# Mutating a minibinder against ribulose-phosphate 3-epimerase

The target is ribulose-phosphate 3-epimerase from Actinomycetota: MERELLIAPSILSADFSCLAEQVAKAAEGGADLLHVDVMDGHFVPNITIGPLVVESLKRSTILPIDVHLMIDNPERYLDQFIEAGASWISFHVEATNHSHRVIQRIKEYPGVKAGVALNPATPVTYLHHILEDLDFVLIMSVNPGFGGQKFIPNALEKIEVVRHMIDSKGLDVKIQVDGGISAANADRVVLKGAEILVAGSAIFGAEDIPQAVRGIRKAAPI

The starting minibinder is: SEEEAREAQREQFLKNAAEMFQKLLAFFAGLFANAEKKGEDGEDPMELFERSMEEFAEMVEDYLDS

All structures here are computed, and each mutation's effect comes from comparing predicted interfaces, not from measurement.

1. S52→P, in the binder's second helix, sharply decreases predicted affinity relative to the starting design. The serine only grazes the target's L52 and V53, and the mutant cannot be placed on the target with confidence. So small a contact is unlikely to explain the loss. Proline lacks the backbone NH that a helix uses for hydrogen bonding, so it probably distorts the helix itself. The starting design remains the incumbent, the best so far.

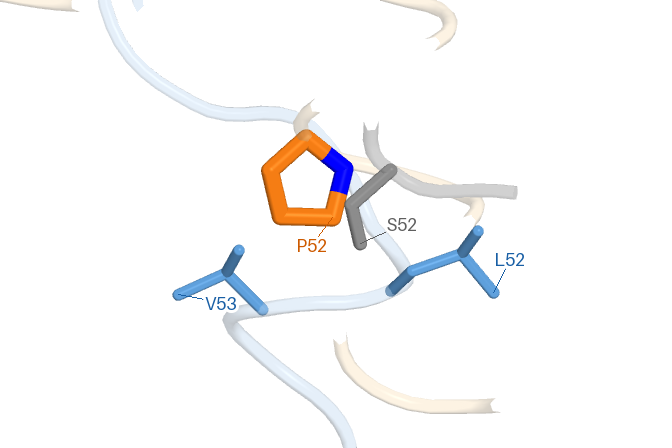
S52→P near target L52 and V53, with the mutant laid onto the earlier pose, the old side chain in gray, the new one in orange and target residues in blue. In every panel, a dashed line is a polar contact in that particular model; the discussion ignores those that don't recur across predictions.

2. With F27→Y in the first helix and D62→S in the second, predicted binding is much weaker. The binder's F27 lies against target F16, L19, V53 and S56, a largely nonpolar patch, while its D62 hydrogen bonds to target H42. The mutant has no reliable binding position. Tyrosine may push a hydroxyl into a greasy site, and serine may be too short to reach the histidine, but the two effects cannot be separated. Neither mutation is kept.

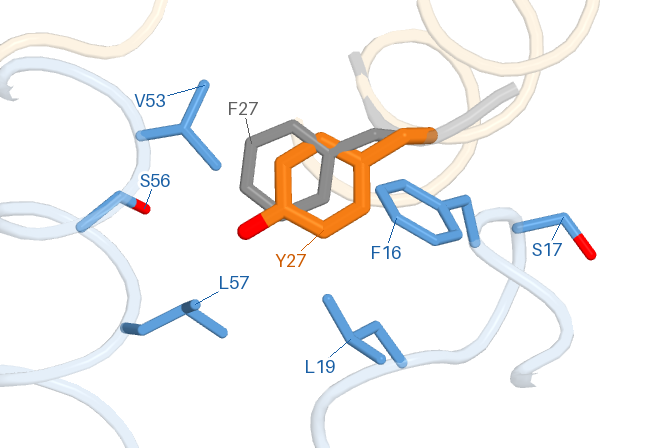
F27→Y, laid onto the earlier pose, with target F16, S17, L19, V53, S56 and L57.

3. The mutant combining M20→E in the first helix with E43→P in the connecting loop scores below the incumbent. Binder M20 rests on target F16 and T48, and binder E43 hydrogen bonds to target S56 and lies against R59. How the mutant docks is uncertain. Glutamate would put a charge where methionine offers a nonpolar surface, while proline would remove a hydrogen-bonding side chain and stiffen the loop. Either could be responsible, and both are dropped.

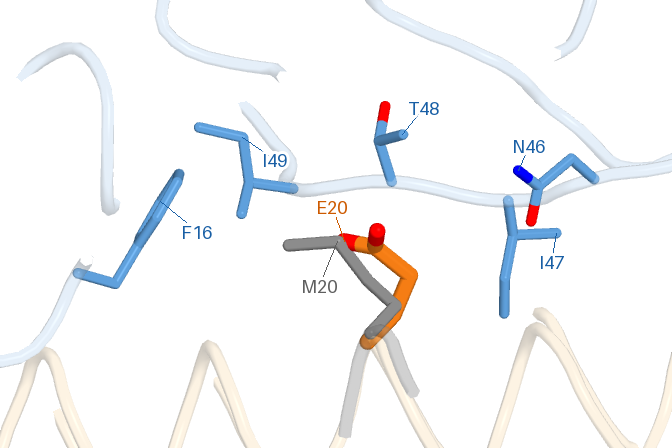
M20→E beside target F16, N46, I47, T48 and I49.

4. Together, A17→V and M59→Q are predicted to diminish binding greatly. These binder residues sit on different helices, but both touch I47 in a target loop. No dependable pose emerges for the mutant. Valine is bulkier than alanine and less suited to a helix, and glutamine is more polar than methionine, so the pair may spoil the nonpolar enclosure around the isoleucine. The incumbent stands.

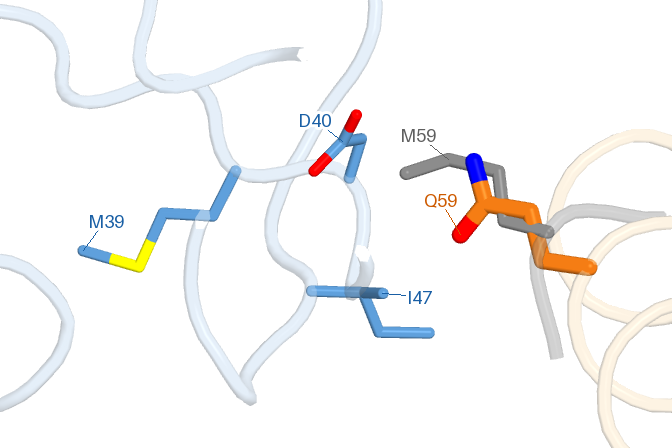
M59→Q, laid onto the earlier pose, with target M39, D40 and I47.

5. Predicted affinity decreases steeply with L24→S and L31→T, both in the first helix. Binder L24 just brushes target I49 and V53, and L31 just brushes S56. The prediction finds no convincing placement for the mutant. These faint contacts do little to explain the result, though swapping leucines for small polar residues might loosen the packing between the binder's own helices. Both leucines stay.

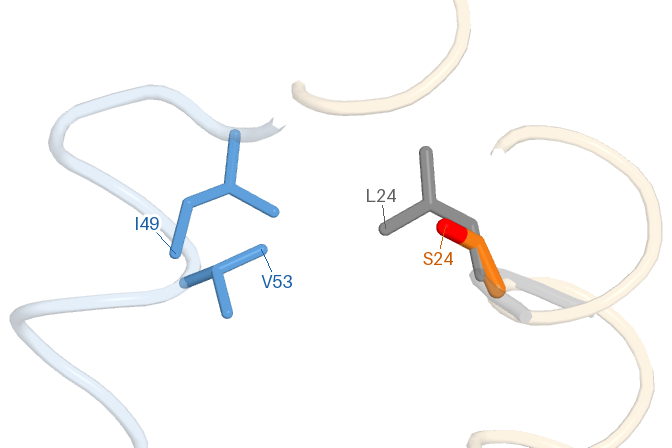
L24→S, laid onto the earlier pose, near target I49 and V53.

6. K23→R in the first helix and E55→W in the second are together predicted to boost binding. Binder K23 hydrogen bonds to the backbone of target L12 and leans on F16. Arginine, with its branched array of hydrogen bond donors, keeps both contacts and also reaches the backbone of A14. Binder E55 touches only target G50, whereas tryptophan spreads over V38, I49, G50, P51 and Y77, a surface that seems well matched to a broad aromatic ring.

Elsewhere, binder F13, L24 and F28 gain contacts with target P45, F16 and V53, respectively. Binder A17 leaves target I47, and M20 and A26 leave F16. Both mutations plausibly contribute, and both pass into the new incumbent.

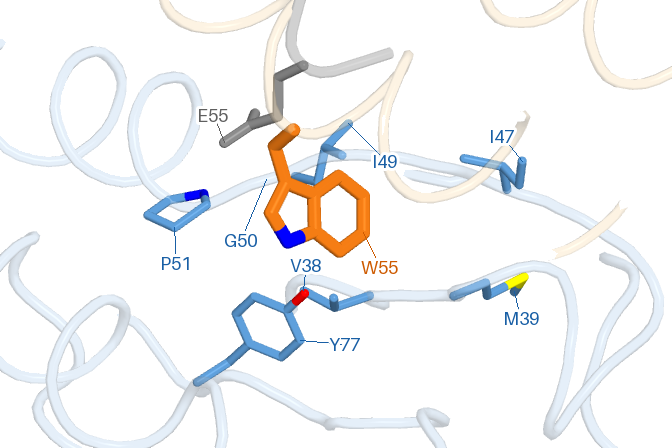
E55→W among target V38, M39, I47, I49, G50, P51 and Y77.

7. The pair M20→L and R51→L scores far below the new incumbent. Binder M20, in the first helix, now rests on target T48, and binder R51, in the second, lies along target L52. The mutant's position on the target is unresolved. Leucine looks reasonable at both sites, so the contacts offer no clear explanation. Its branched shape may fit less well than the long, flexible side chains it replaces. The pair is discarded.

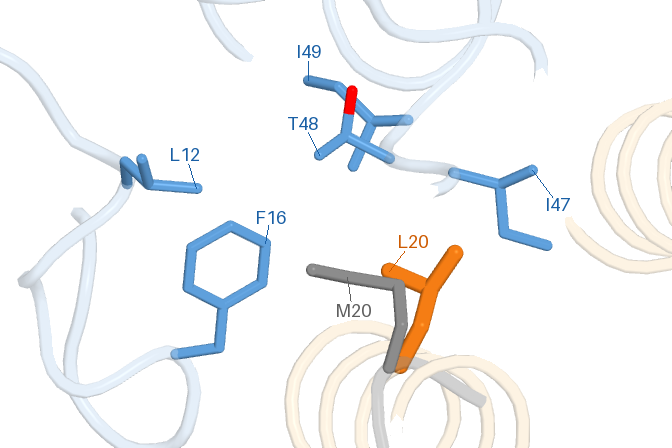
M20→L with target L12, F16, I47, T48 and I49.

8. Predicted binding is far weaker when R23→L is combined with A26→T in the first helix. Binder R23 hydrogen bonds to the backbone of target L12 and A14 and covers F16, and binder A26 sits against target S17. The mutant yields no trustworthy complex. A leucine side chain cannot form those hydrogen bonds, and threonine may crowd a spot that accommodates alanine, though their shares of the loss are unknown. The incumbent is unchanged.

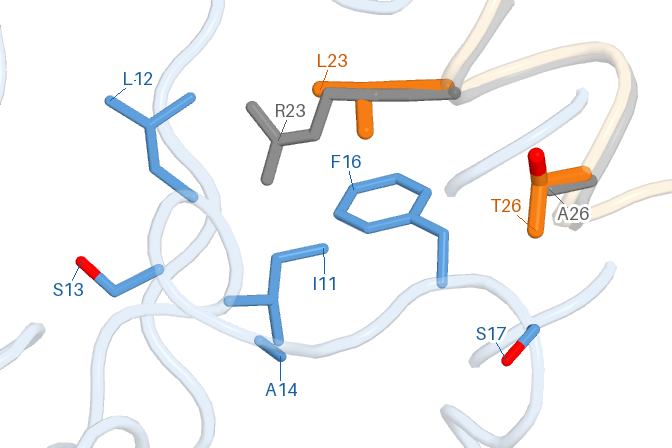
R23→L and A26→T beside target I11, L12, S13, A14, F16 and S17.

9. R23→Q, together with V60→I in the second helix, is predicted to weaken binding. Glutamine still touches target F16 but makes neither of arginine's backbone hydrogen bonds, perhaps because it is shorter. Isoleucine at binder position 60 meets target I47 just as valine does, and binder M20 takes over from L24 against target F16. The missing hydrogen bonds are the likeliest cause, although V60→I could play a part. Neither mutation goes forward.

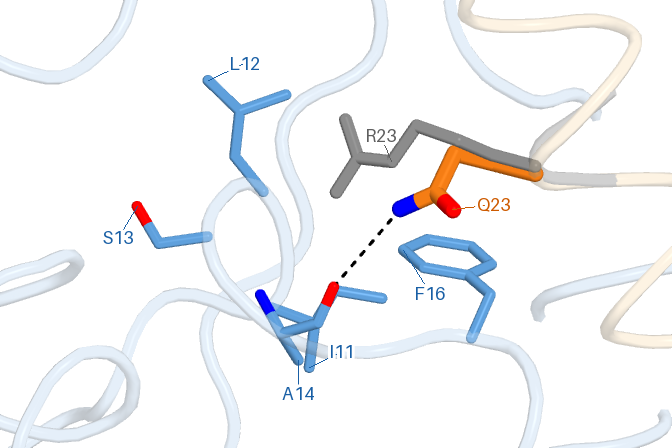
R23→Q next to target I11, L12, S13, A14 and F16.

10. R23→M alone decreases predicted affinity. Methionine preserves the contact with target F16, but the hydrogen bonds to the backbone of L12 and A14 disappear. Because this is the only mutation, it gives a cleaner lesson: a long side chain lying on the aromatic ring appears insufficient without a tip that donates hydrogen bonds to the loop. Arginine is retained.

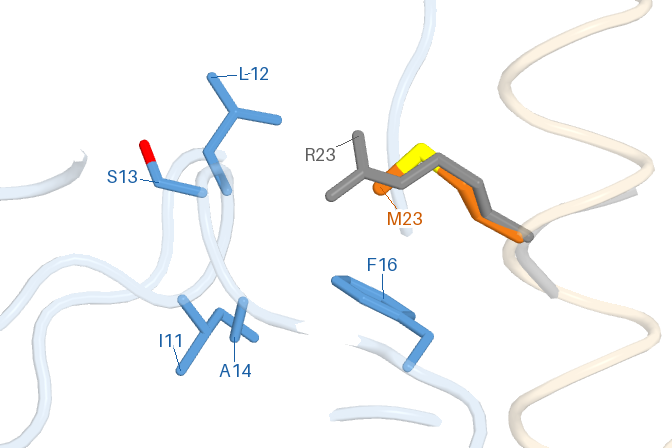
R23→M next to target I11, L12, S13, A14 and F16.

11. E43→R, in the binder's loop, leaves predicted binding essentially unchanged. In the incumbent, the glutamate makes only glancing contact with target R59. Arginine forms a salt bridge with the target's E55 and lies against R59, which brings like charges close together. Meanwhile, binder E58 loses its salt bridge to target R76. The gains and losses seem to cancel, so a new salt bridge need not mean a better design. E43 stays.

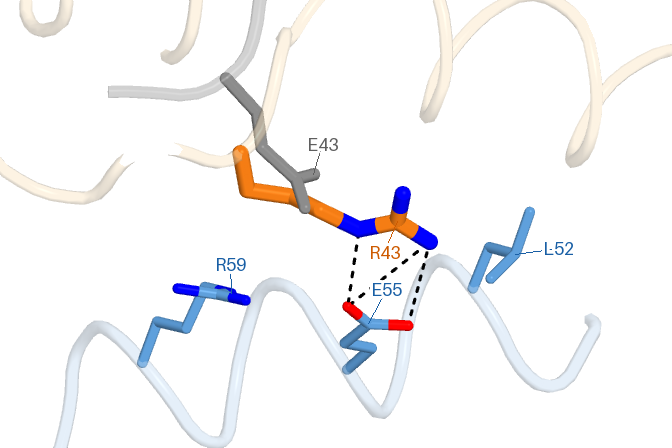
E43→R near the target's L52, E55 and R59.

12. A mutant carrying R23→T and D62→L scores below the incumbent. Threonine keeps contact with target F16 but lacks the hydrogen bonds to L12 and A14, as glutamine and methionine do. Binder D62 now only skims target H42 and R76, and leucine similarly skims H42 and Y77. Binder W55 gains target F81, but F13 slips off P45 and N46, and L24 off F16. The result fits a need for hydrogen bonding at position 23, without clearing D62→L. Both are set aside.

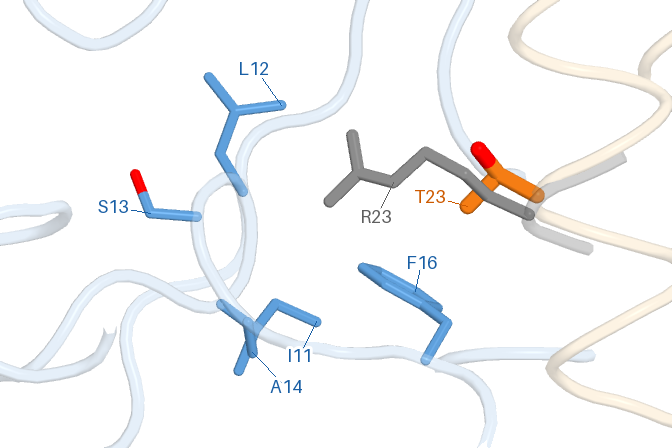
R23→T next to target I11, L12, S13, A14 and F16.

13. Predicted affinity increases with F56→N, in the second helix. The phenylalanine lies against target I47. Asparagine maintains that contact and adds a hydrogen bond to the backbone of target T48. In addition, binder L24 reaches target I49, F28 reaches S56 and W55 reaches I71. A smaller polar residue probably suits this site because it pairs with the loop's backbone and may let neighboring side chains settle closer. This mutant becomes the incumbent.

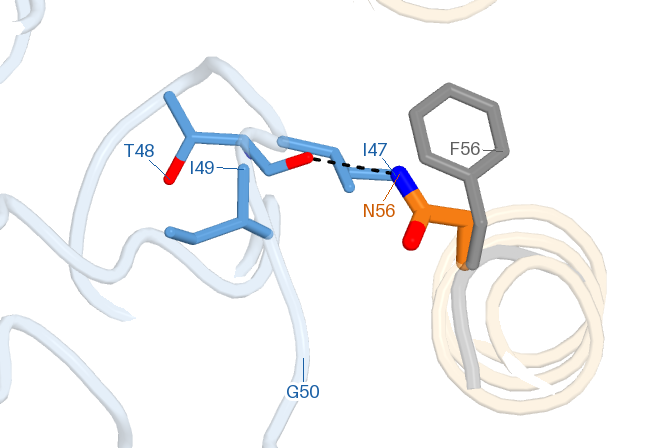
F56→N alongside target I47, T48, I49 and G50.

14. Y63→A, near the end of the second helix, is predicted to diminish binding. With tyrosine there, the binder's backbone hydrogen bonds to target H42. With alanine, that bond gives way to a contact with G41. Binder F27 gains target V53, but L24 loses I49, F28 loses S56 and W55 loses D40. Since the lost bond comes from the backbone, the tyrosine ring may help indirectly by positioning the helix end. It is kept.

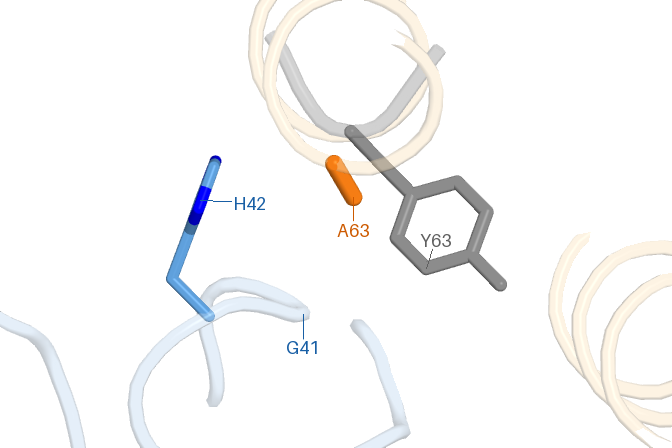
Y63→A beside target G41 and H42.

15. With F28→M in the first helix, predicted binding is weaker. The phenylalanine presses on target V53 and S56, whereas methionine has no consistent contact with the target. Binder L24 also loses target I49 and V53, and F27 loses L57. There are gains: binder F27 touches target V53, R51 forms a salt bridge with target E55, and W55 hydrogen bonds to the backbone of M39. These apparently do not make up for a rigid ring against the target helix, and F28 remains.

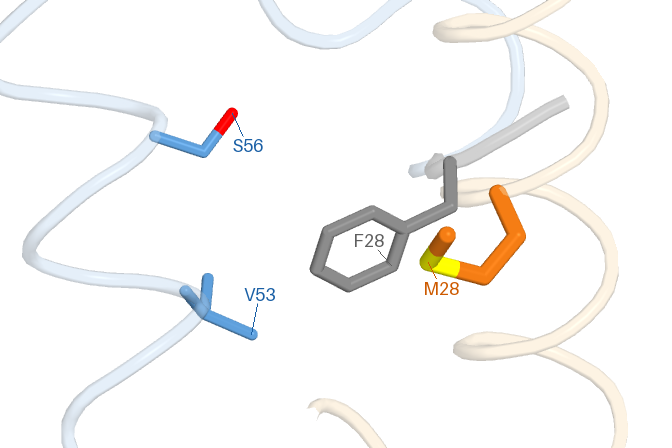
F28→M near target V53 and S56.

16. L24→F paired with V60→I is predicted to weaken binding substantially. Binder L24 sits among target F16, I49 and V53. Phenylalanine keeps these partners and adds T48, while isoleucine at position 60 still touches target I47. The contacts therefore do not account for the decline. Extra bulk may strain a snug interface, but neither mutation is tested alone, and V60→I also appears in mutant 9. The incumbent holds.

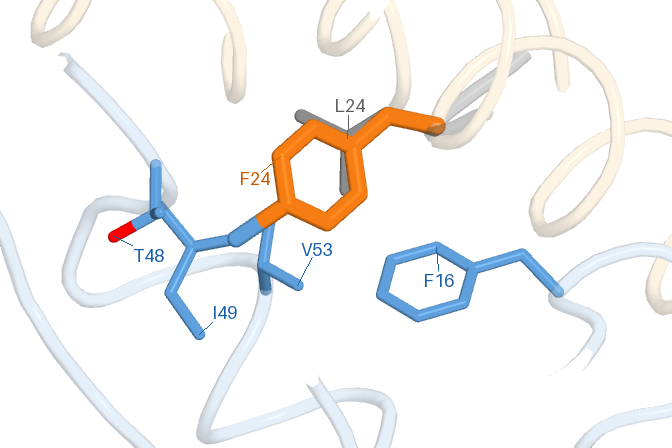
L24→F among target F16, T48, I49 and V53.

17. F21→R and N34→Y, both in the first helix, give stronger predicted binding. Binder position 21 has no persistent target contact as either phenylalanine or arginine. N34 has none either, but tyrosine reaches A20 and E21 on a target helix. Binder F27 gains target V53, while L24 loses V53, F28 loses S56 and W55 loses I71. The long aromatic side chain may help by extending the edge of the interface, though an indirect effect of R21 cannot be excluded. Both mutations are carried forward.

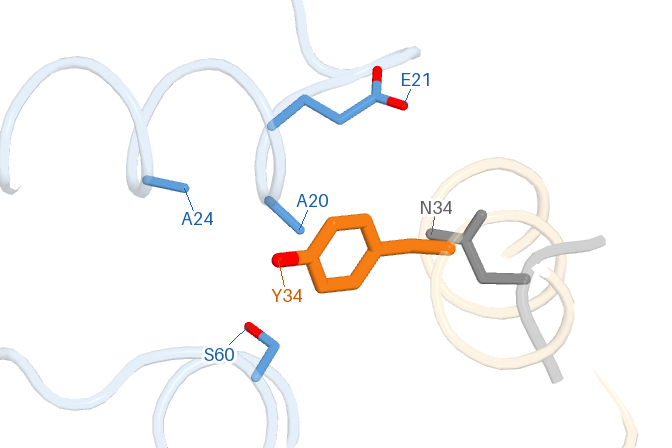
N34→Y with target A20, E21, A24 and S60.

18. Predicted affinity decreases sharply with W55→R and M59→R in the second helix. Binder W55 covers target V38, D40, I49, G50, P51, Y77 and F81, whereas arginine merely grazes P51. Binder M59 touches target D40, I47 and Y77, and its replacement keeps I47 while hydrogen bonding to Y77 and the backbone of D40. Binder F13 also loses target G41, and L24 loses F16 and I49. Giving up the tryptophan's broad footprint probably outweighs the new hydrogen bonds, although the mutations are not separated. Neither is adopted.

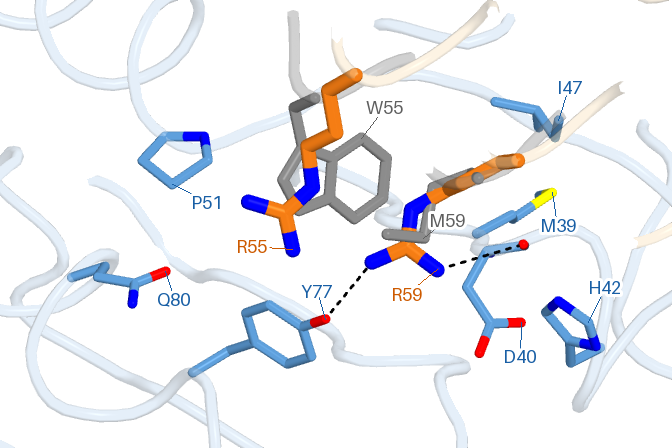
W55→R and M59→R with target M39, D40, H42, I47, P51, Y77 and Q80.

The best design is mutant 17, which carries F21→R, K23→R, N34→Y, E55→W and F56→N. Its interface is modelled with confidence, and its predicted binding is much stronger than that of the starting design.

Its sequence is: SEEEAREAQREQFLKNAAEMRQRLLAFFAGLFAYAEKKGEDGEDPMELFERSMEWNAEMVEDYLDS

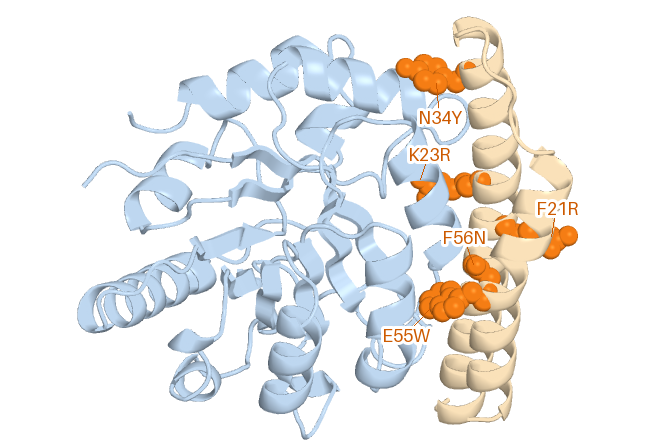
The whole final complex, with the target in pale blue, the binder in pale orange and side chains that differ from the start as orange spheres.

The predictions favor a binder that combines broad nonpolar packing with hydrogen bonds to the backbone of the target's loops. The clearest preferences, each supported by a single mutation, are arginine at binder position 23 for the backbone of target L12 and A14, asparagine at 56 for the backbone of T48, phenylalanine at 28 against V53, and tyrosine at 63 near H42.

Paired mutations point to tryptophan at binder position 55, over the target surface from V38 and P51 to Y77 and F81, and to tyrosine at 34 against A20 and E21. The favored design also keeps binder L24 and F27 around target F16, M20 on T48, and F13, M59 and V60 around I47. At the rim, binder position 43 tolerates either charge.

The predictions argue against proline within the second helix, side chains at 23 that cannot hydrogen bond to the target loop, and trading away the aromatic rings at 28 and 63. More tentatively, they disfavor polar or charged replacements at 20, 24, 27 and 59, arginine at 55, and extra bulk at 24 and 60.